# Fitting a helical minibinder to a dTTP/UTP pyrophosphatase

A protein surface that mixes hydrocarbon, charged side chains and exposed backbone poses an awkward chemical problem. A binder has to cover the oily parts closely while offering the polar groups something in return for the water they lose. Here the surface belonged to the dTTP/UTP pyrophosphatase of Dictyoglomus turgidum, and the binder was a 63-residue design with two helices joined by a loop.

All structures and binding effects described here were inferred by computation, and none was observed in an experiment.

Target sequence: MRKEIILASNSPRRIYLLGQIGIDFKVVSPNVEEEGNSERRSPVDIVKSNALKKVQKVAEEYRNAIIIGADTVVVLDGEIIGKPKDERDAIRILKRLRDRYHFVFSGVAVMETPEEKVLTSVVRSKVKMRDYSDEEIERYVATGEPMDKAGAYGIQGKGALLVEKIEGDYYNIVGLPLVRLNSLLNRFGYSLL

Starting binder sequence: SAEEEQARFDREVEELEEKYAQELAKYAKDPAKFNRVYARFSKEKKKIYFAHMRRLREIEAAQ

Predicted starting complex, target first:
Amino acid sequence: MRKEIILASNSPRRIYLLGQIGIDFKVVSPNVEEEGNSERRSPVDIVKSNALKKVQKVAEEYRNAIIIGADTVVVLDGEIIGKPKDERDAIRILKRLRDRYHFVFSGVAVMETPEEKVLTSVVRSKVKMRDYSDEEIERYVATGEPMDKAGAYGIQGKGALLVEKIEGDYYNIVGLPLVRLNSLLNRFGYSLL
Amino acid sequence: SAEEEQARFDREVEELEEKYAQELAKYAKDPAKFNRVYARFSKEKKKIYFAHMRRLREIEAAQ
């Protein structure tokens, strides 16, 4: 008998991605404090740790489930670029990313309860931003779209017009690396295809 | 303070995401309905951002 699948995230993008591949799942808020920038930890360690914290928190209440957690960061020159604090900050971030490569890291964690077996993985994608104009930045920021997104852009929606090319997993950039997630779920006996 | 306002904003966004998460999940396999709910979420989030920016400007002006 398959256990119920729980997404330990309130992220609309992750909910969309899981729904896209046809999984039946429920959403449970992890309500954990996430680690952001740290001089002592790499982006890989941060996203892995944050994803793990989310599944561990949900596991406390859901004792017969497969629990999925994820965390995503944007990295430029080794620095994690968070969500913009205001429109001026969004403009600054987009100018920093302009005509350059940056990386997107997601940590993925899958935990089975009550056994508490857990697997984690980290996925990296590379993104080249276009040499967009100051006016394009201002118009994009005015849409409000960047204000809830790490790196002040989303590759879905209008932010797609700012991205020149990507290398690696597109779904990782959106916020949930589906192929890697499937690989982890297979380790728990779940086959999505 | 700006720090206190940032914390309040972060909490508002978390609460808004939680408010919409169950309805979004309900329609996860229905793109038309999902997109309608997401549009409502996005509109409310935009209002929260504009209010946050207004409060930050007021804090800056008081300094």
């Amino acid at each position: 008998m398959r256990k119920e699948i729980i997404l330990a995230s309130n992220s609309p993008r992750r909910i969309y991605l899981l729904g896209q591949i046809g999984i039946d799942f429920k959403v449970v808020s992890p309500n954990v404090e996430e680690e952001g920038n740290s001089e002592r930890r790499s982006p890989v360690d941060i996203v892995k740790s944050n994803a793990l914290k989310k599944v561990q928190k949900v596991a406390e209440e859901y004792r017969n489930a497969i629990i999925i957690g994820a965390d995503t960061v944007v990295v430029l020159d080794g620095e994690i670029i968070g969500k913009p604090k205001d429109e001026r900050d969004a403009i600054r971030i987009l100018k920093r990313l302009r005509d350059r490569y940056h990386f997107v890291f997601s940590g993925v964690a899958v935990m089975e309860t009550p056994e508490e077996k857990v697997l984690t993985s980290v996925v990296r994608s590379k993104v080249k931003m276009r040499d967009y104009s100051d006016e394009e930045i201002e118009r994009y920021v005015a849409t409000g779209e960047p204000m809830d997104k790490a790196g002040a852009y989303g590759i879905q929606g209008k932010g797609a017009l700012l991205v020149e090319k990507i290398e690696g997993d597109y779904y990782n950039i959106v916020g949930l690396p589906l192929v890697r997630l499937n690989s982890l779920l297979n380790r728990f006996g779940y086959s999505l295809l | 303070s700006a720090e206190e306002e940032q914390a309040r904003f972060d909490r508002e966004v978390e609460e808004l995401e939680e408010k919409y998460a169950q309805e979004l999940a309900k329609y996860a396999k229905d793109p038309a309905k999902f997109n309608r709910v997401y549009a409502r979420f996005s509109k409310e989030k935009k209002k929260i951002y504009f209010a946050h920016m207004r409060r930050l400007r007021e804090i800056e002006a008081a300094q």

The binder's first helix, its loop and the start of its second helix met the target around Pro12, Ile15, Tyr16, Phe25 and Val27. Farther along, the second helix reached target loops bearing Asp86, Met147 and Asp148. A script chose the mutations, and each variant was compared with the parent sequence, meaning the best design up to that point. Mutated residues always belong to the binder.

## 1. Alanine 21 to methionine and leucine 56 to isoleucine

Ala21, in the first helix, rested against target Asn10, while Leu56, in the second, had no lasting target contact. The variant was expected to be a weaker binder. Met21 reached beyond Asn10 to Val27 and Ser29, and Ile56 stayed clear, but binder Leu24 lost touch with target Ile15. The bulkier methionine may have disturbed its neighbor, though the two mutations were not tested separately.

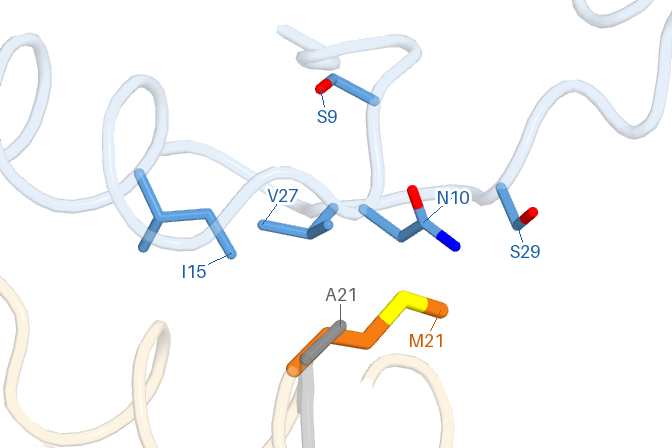
Alanine 21 to methionine, with the old side chain in gray, the new one in orange, and target residues including Asn10, Val27 and Ser29 in blue. Only one of the repeated predictions is pictured each time, with dashes for its possible hydrogen bonds; the discussion ignores those that don't recur across predictions.

## 2. Glutamine 22 to asparagine and glutamate 60 to glutamine

Gln22, in the first helix, hydrogen-bonded to the backbone of target Val27. Glu60, near the binder's far end, had no regular partner. Predicted binding was essentially unchanged. The shorter Asn22 only grazed Val27, Gln60 made no contact, and binder Lys46 lost its hydrogen bond to the backbone of target Thr143. Neither lost bond appeared essential.

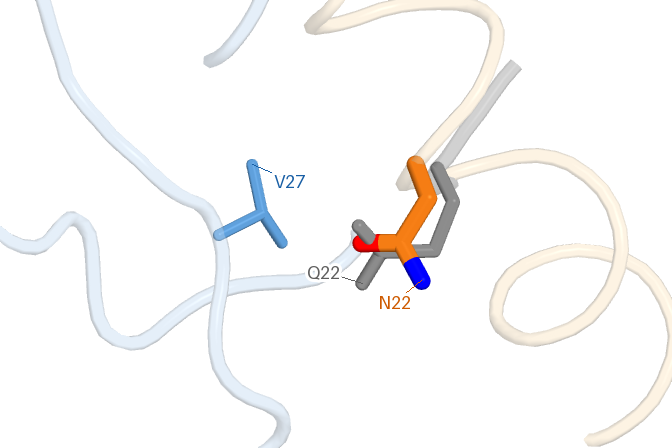
Glutamine 22 to asparagine, beside target Val27.

## 3. Phenylalanine 41 to methionine

From the second helix, Phe41 leaned on target Pro12. The mutation was expected to reduce affinity. Met41 still touched the proline, but the binder shifted and its Lys46 lost the bond to target Thr143. A flat aromatic ring probably gave Pro12 a firmer seat than a flexible chain could.

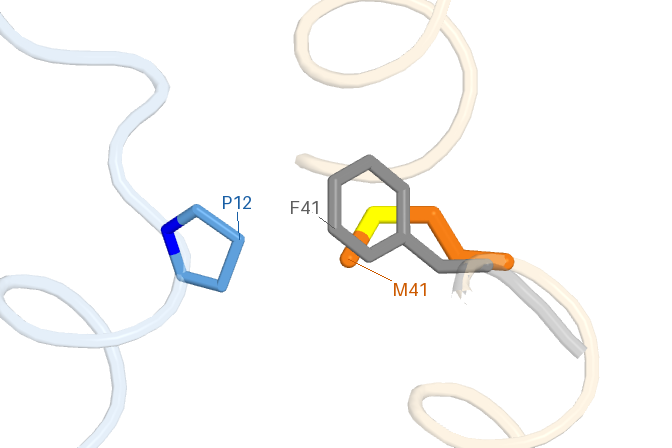
Phenylalanine 41 to methionine, next to target Pro12.

## 4. Phenylalanine 34 to arginine

Phe34, early in the second helix, lay against target Tyr16. Predicted binding was sharply reduced, and the binder could no longer be placed reliably. Replacing an aromatic ring with a charged group plausibly spoiled a hydrophobic contact.

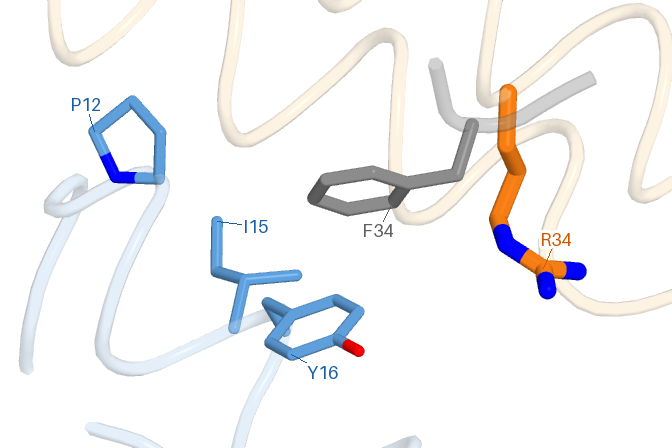
Phenylalanine 34 to arginine, with the variant laid onto the parent's pose near target Pro12, Ile15 and Tyr16.

## 5. Lysine 45 to asparagine

Lys45, midway along the second helix, ran alongside target Asp148 and formed a salt bridge with it. This variant was expected to bind more weakly. Asn45 hydrogen-bonded to the same aspartate, and contacts appeared elsewhere, including one between binder Tyr49 and target Glu87. These apparently did not make up for the lost charge pairing.

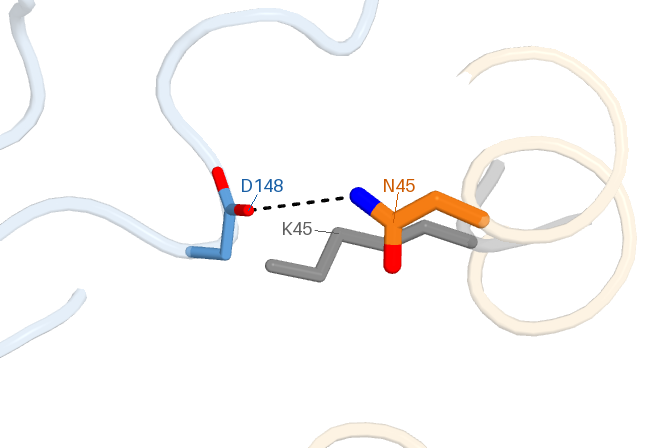
Lysine 45 to asparagine, facing target Asp148.

## 6. Lysine 47 to proline

Lys47 sat in the second helix without consistently touching the target. Predicted binding was improved, and the variant became the parent sequence.

Pro47 did not touch the target either, but the interface rearranged. Binder Phe9 met target Met147 and Asp148, and binder Glu17 met Pro12. Meanwhile Lys45 drew back from close packing with Asp148, Lys46 lost its bond to Thr143, and Tyr49 left Met147. Proline lacks the backbone NH that helices use for hydrogen bonding and often bends them, so it may have changed how the binder lay across the site.

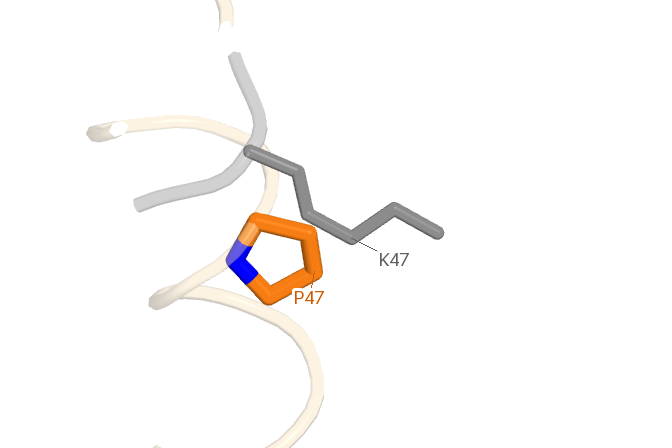
Lysine 47 to proline, with no target residue near enough to be drawn.

## 7. Phenylalanine 34 to alanine and methionine 53 to histidine

Phe34 contacted target Tyr16, while Met53, late in the second helix, now nestled against Glu87, Gly144 and Met147. The pair was expected to reduce affinity greatly, and no dependable binding arrangement emerged. Losing the ring fit the result with arginine at position 34, but the histidine could also have been responsible.

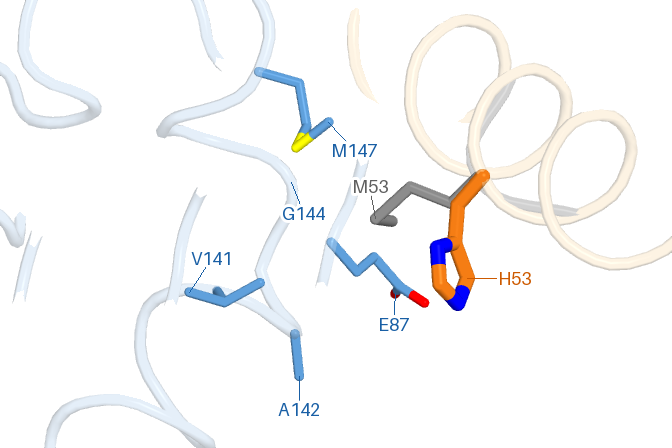
Methionine 53 to histidine, with the variant superimposed on the parent's pose near target Glu87, Gly144 and Met147.

## 8. Leucine 24 to valine

Leu24, in the first helix, covered target Pro12 and Ile15. The variant was expected to be a far weaker binder, and its position on the target was uncertain. Valine is also hydrophobic, but it is shorter and less comfortable in a helix, so it may have failed to fill the same space.

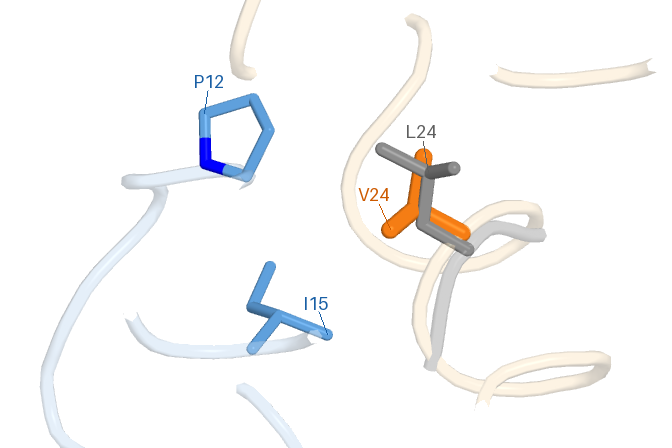
Leucine 24 to valine, near target Pro12 and Ile15.

## 9. Alanine 28 to glycine and glutamate 60 to isoleucine

Ala28, in the loop, touched target Phe25, and in this parent Glu60 formed a salt bridge with target Arg88. Predicted binding fell steeply, leaving no trustworthy model of the complex. Glycine removed a methyl group and could have loosened the loop, while isoleucine removed a charge. Either might have mattered.

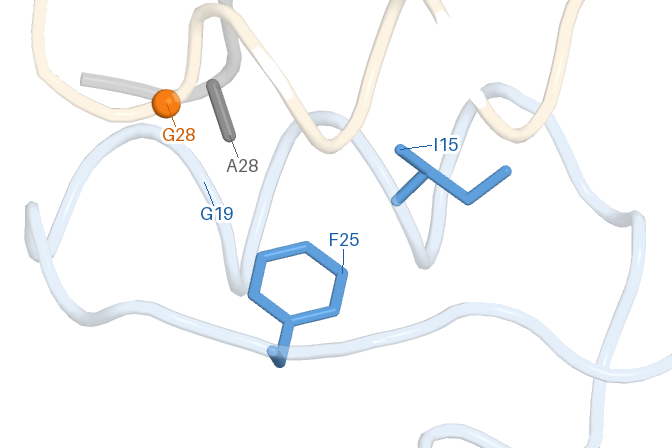
Alanine 28 to glycine, near target Ile15, Gly19 and Phe25.

## 10. Glutamine 6 to asparagine

Gln6, early in the first helix, only brushed target Pro84 and Lys85. The mutation was expected to enhance affinity and was carried forward. Asn6 hydrogen-bonded to the backbone of Lys85, and binder Tyr49 gained contact with target Glu145. The shorter side chain seemingly held its amide at a better distance from the target backbone.

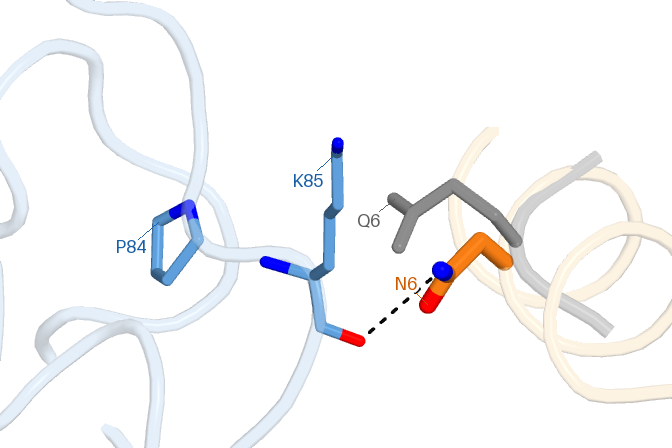
Glutamine 6 to asparagine, beside target Pro84 and Lys85.

## 11. Proline 47 to lysine and phenylalanine 50 to lysine

In the second helix, Pro47 stood clear of the target and Phe50 rested on target Thr143. Predicted binding was reduced. Neither lysine made a lasting target contact. The variant both undid an earlier gain and removed an aromatic contact, so the cost could not be assigned to one mutation.

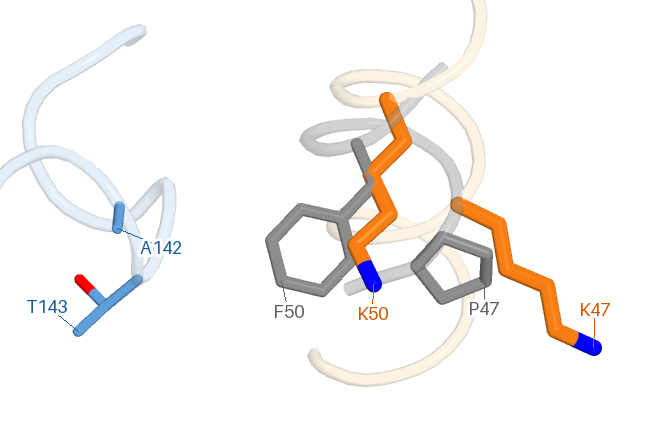
Phenylalanine 50 to lysine and proline 47 to lysine, with target Ala142 and Thr143.

## 12. Serine 42 to glutamate and tyrosine 49 to glutamine

Ser42 had no regular target partner. Tyr49, farther along the second helix, lay against target Gly144, Glu145 and Asp148 and hydrogen-bonded to Asp148 and Lys149. The variant was expected to be a stronger binder, and both mutations entered the parent sequence.

Glu42 stayed off the target. Gln49 kept the contact with Gly144 and the bond to Asp148, and added a bond to the Gly144 backbone. Binder Lys45 and Lys46 regained their earlier contacts with Asp148 and Thr143, and binder Glu17 no longer sat near the similarly charged Asp148. A slim amide may have suited this polar loop better than a ring, although Glu42 could have contributed indirectly.

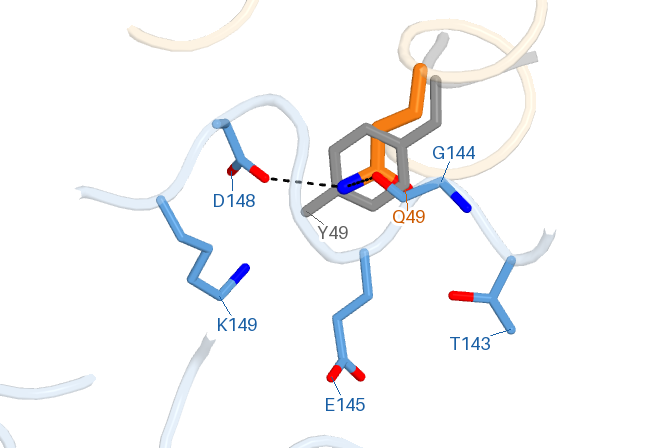
Tyrosine 49 to glutamine, by target Gly144, Glu145, Asp148 and Lys149.

## 13. Lysine 45 to tyrosine

Lys45 held its salt bridge to target Asp148, though it also lay near the positive Lys149. Predicted binding dropped substantially. Tyr45 hydrogen-bonded to Asp148, but binder Gln49 lost its own bond to that residue and Phe50 left target Thr143. As with asparagine, a neutral hydrogen bond seemed a poor substitute for the salt bridge, and the ring's bulk may have added to the damage.

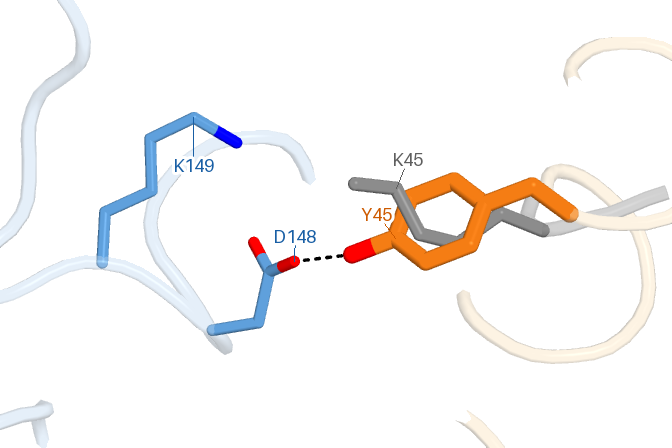
Lysine 45 to tyrosine, near target Asp148 and Lys149.

## 14. Alanine 25 to glutamine and phenylalanine 41 to tyrosine

Ala25, late in the first helix, touched target Val27, and Phe41 lay against Pro12. Together the mutations were expected to reduce affinity.

Gln25 contacted Lys26 and Val27 and bonded to the Val27 backbone, while Tyr41 stayed on Pro12. Nearby binder residues gained contacts with target Tyr16 and Gly19, but Gln22 lost its bond to Val27, Ala28 left Phe25, and Lys29 left Gly22. The larger glutamine may have pushed the binder's loop away, though the tyrosine's part remained unresolved.

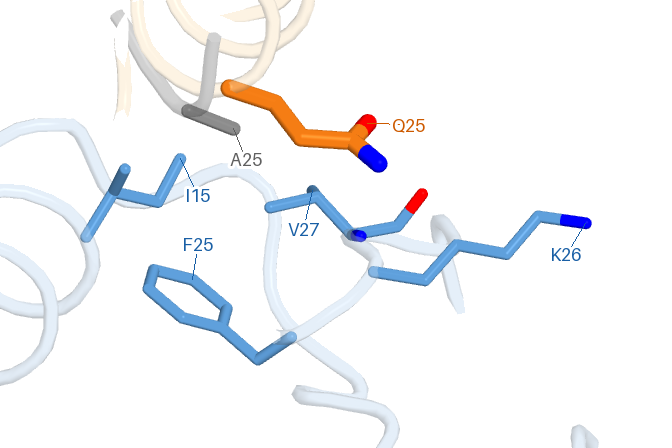
Alanine 25 to glutamine, alongside target Phe25, Lys26 and Val27.

## 15. Lysine 29 to arginine

From the loop, Lys29 touched target Gly22 and formed a salt bridge with Asp24. Predicted binding stayed about the same, and the lysine was retained. Arg29 preserved both interactions, as suited another long, positive side chain, and binder Asn6 moved into closer contact with target Lys85.

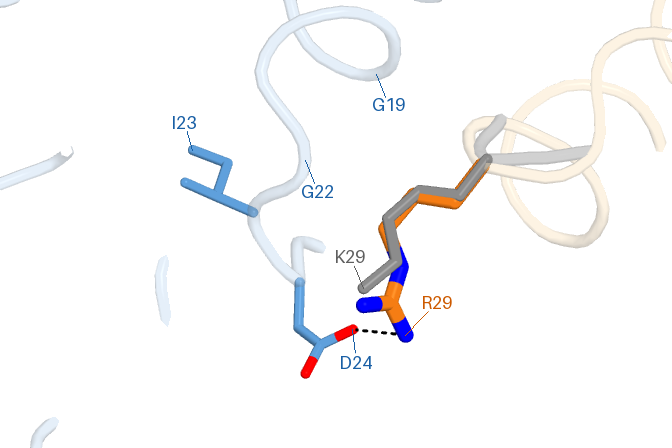
Lysine 29 to arginine, near target Gly22 and Asp24.

## 16. Methionine 53 to histidine

Met53 lay among target Glu87, Gly144 and Met147. With this mutation alone, the design was expected to be a much weaker binder. His53 touched and hydrogen-bonded to Glu87 but no longer reached the other two residues. Binder Lys45 and Gln49 also lost contacts around target Gly144 and Asp148. A flexible, nonpolar chain probably fit this spot better than a rigid, polar ring, so histidine could have contributed to the loss in variant 7 as well.

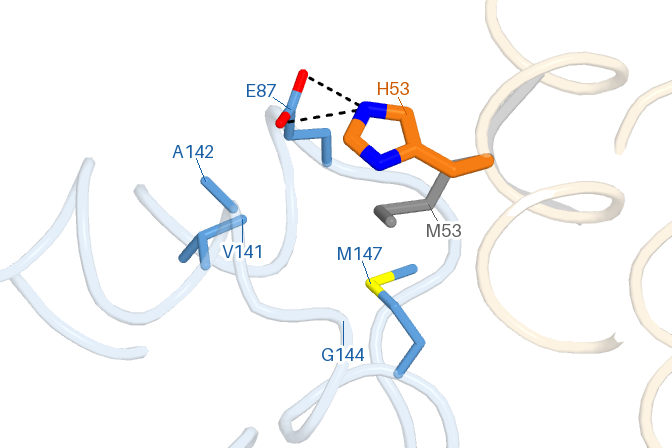
Methionine 53 to histidine, among target Glu87, Gly144 and Met147.

## 17. Lysine 29 to glutamine

The parent's Lys29 still contacted target Gly22 and paired with Asp24. The mutation was expected to leave affinity roughly unchanged and was not kept. Gln29 stayed against Gly22 and hydrogen-bonded to Asp24 and the backbone of Ile23. Here, neutral hydrogen bonds apparently could stand in for a salt bridge.

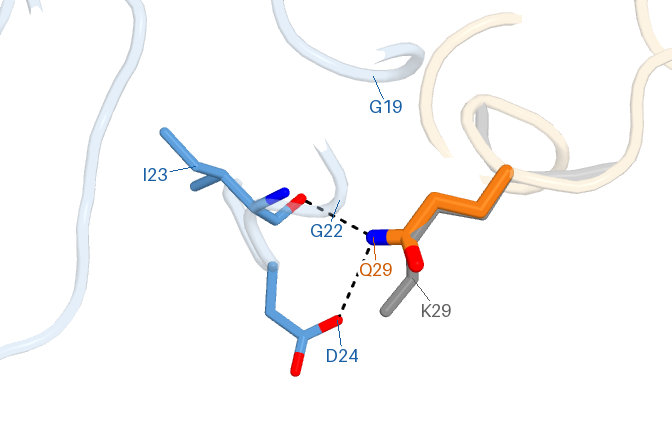
Lysine 29 to glutamine, near target Gly22, Ile23 and Asp24.

## The resulting design and what the target favored

The best design was variant 12, which differed from the start by carrying Asn6, Glu42, Pro47 and Gln49. It was expected to be a far stronger binder than the starting design, and its interface was modelled with confidence.

Final binder sequence: SAEEENARFDREVEELEEKYAQELAKYAKDPAKFNRVYARFEKEKKPIQFAHMRRLREIEAAQ

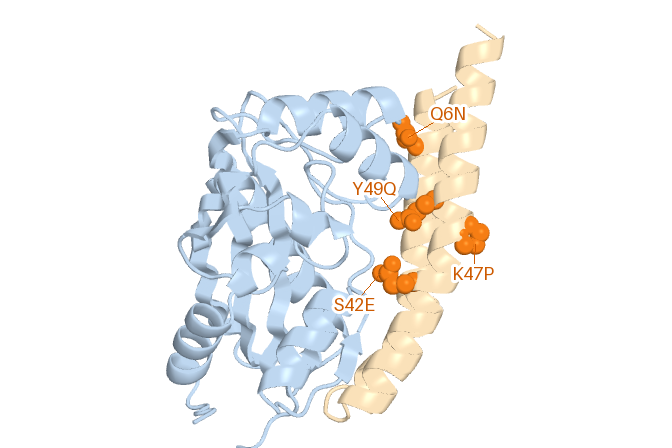
The final complex, with the target in pale blue, the binder in pale orange, and side chains that differ from the start as orange spheres.

Over target Pro12, Ile15 and Tyr16, the predictions favored well-fitting hydrophobic side chains: binder Leu24, Phe34 and Phe41. Shortening the leucine, putting a charge at position 34 or trading the ring at 41 for methionine all reduced predicted binding. The nearby alanines at 21, 25 and 28 also looked worth keeping, though they were only ever changed alongside other residues.

Around target Gly144, Met147 and Asp148, the predictions favored a positive lysine at binder position 45 and a flexible methionine at 53. Glutamine at 49, introduced with Glu42, supplied hydrogen bonds to this loop, and Asn6 bonded to the backbone of target Lys85. Proline at 47 improved predicted binding without touching the target, while position 29 accepted lysine, arginine or glutamine. Above all, the predictions argued against giving up a snug hydrophobic contact or the salt bridge to Asp148, even where the replacement offered a new hydrogen bond.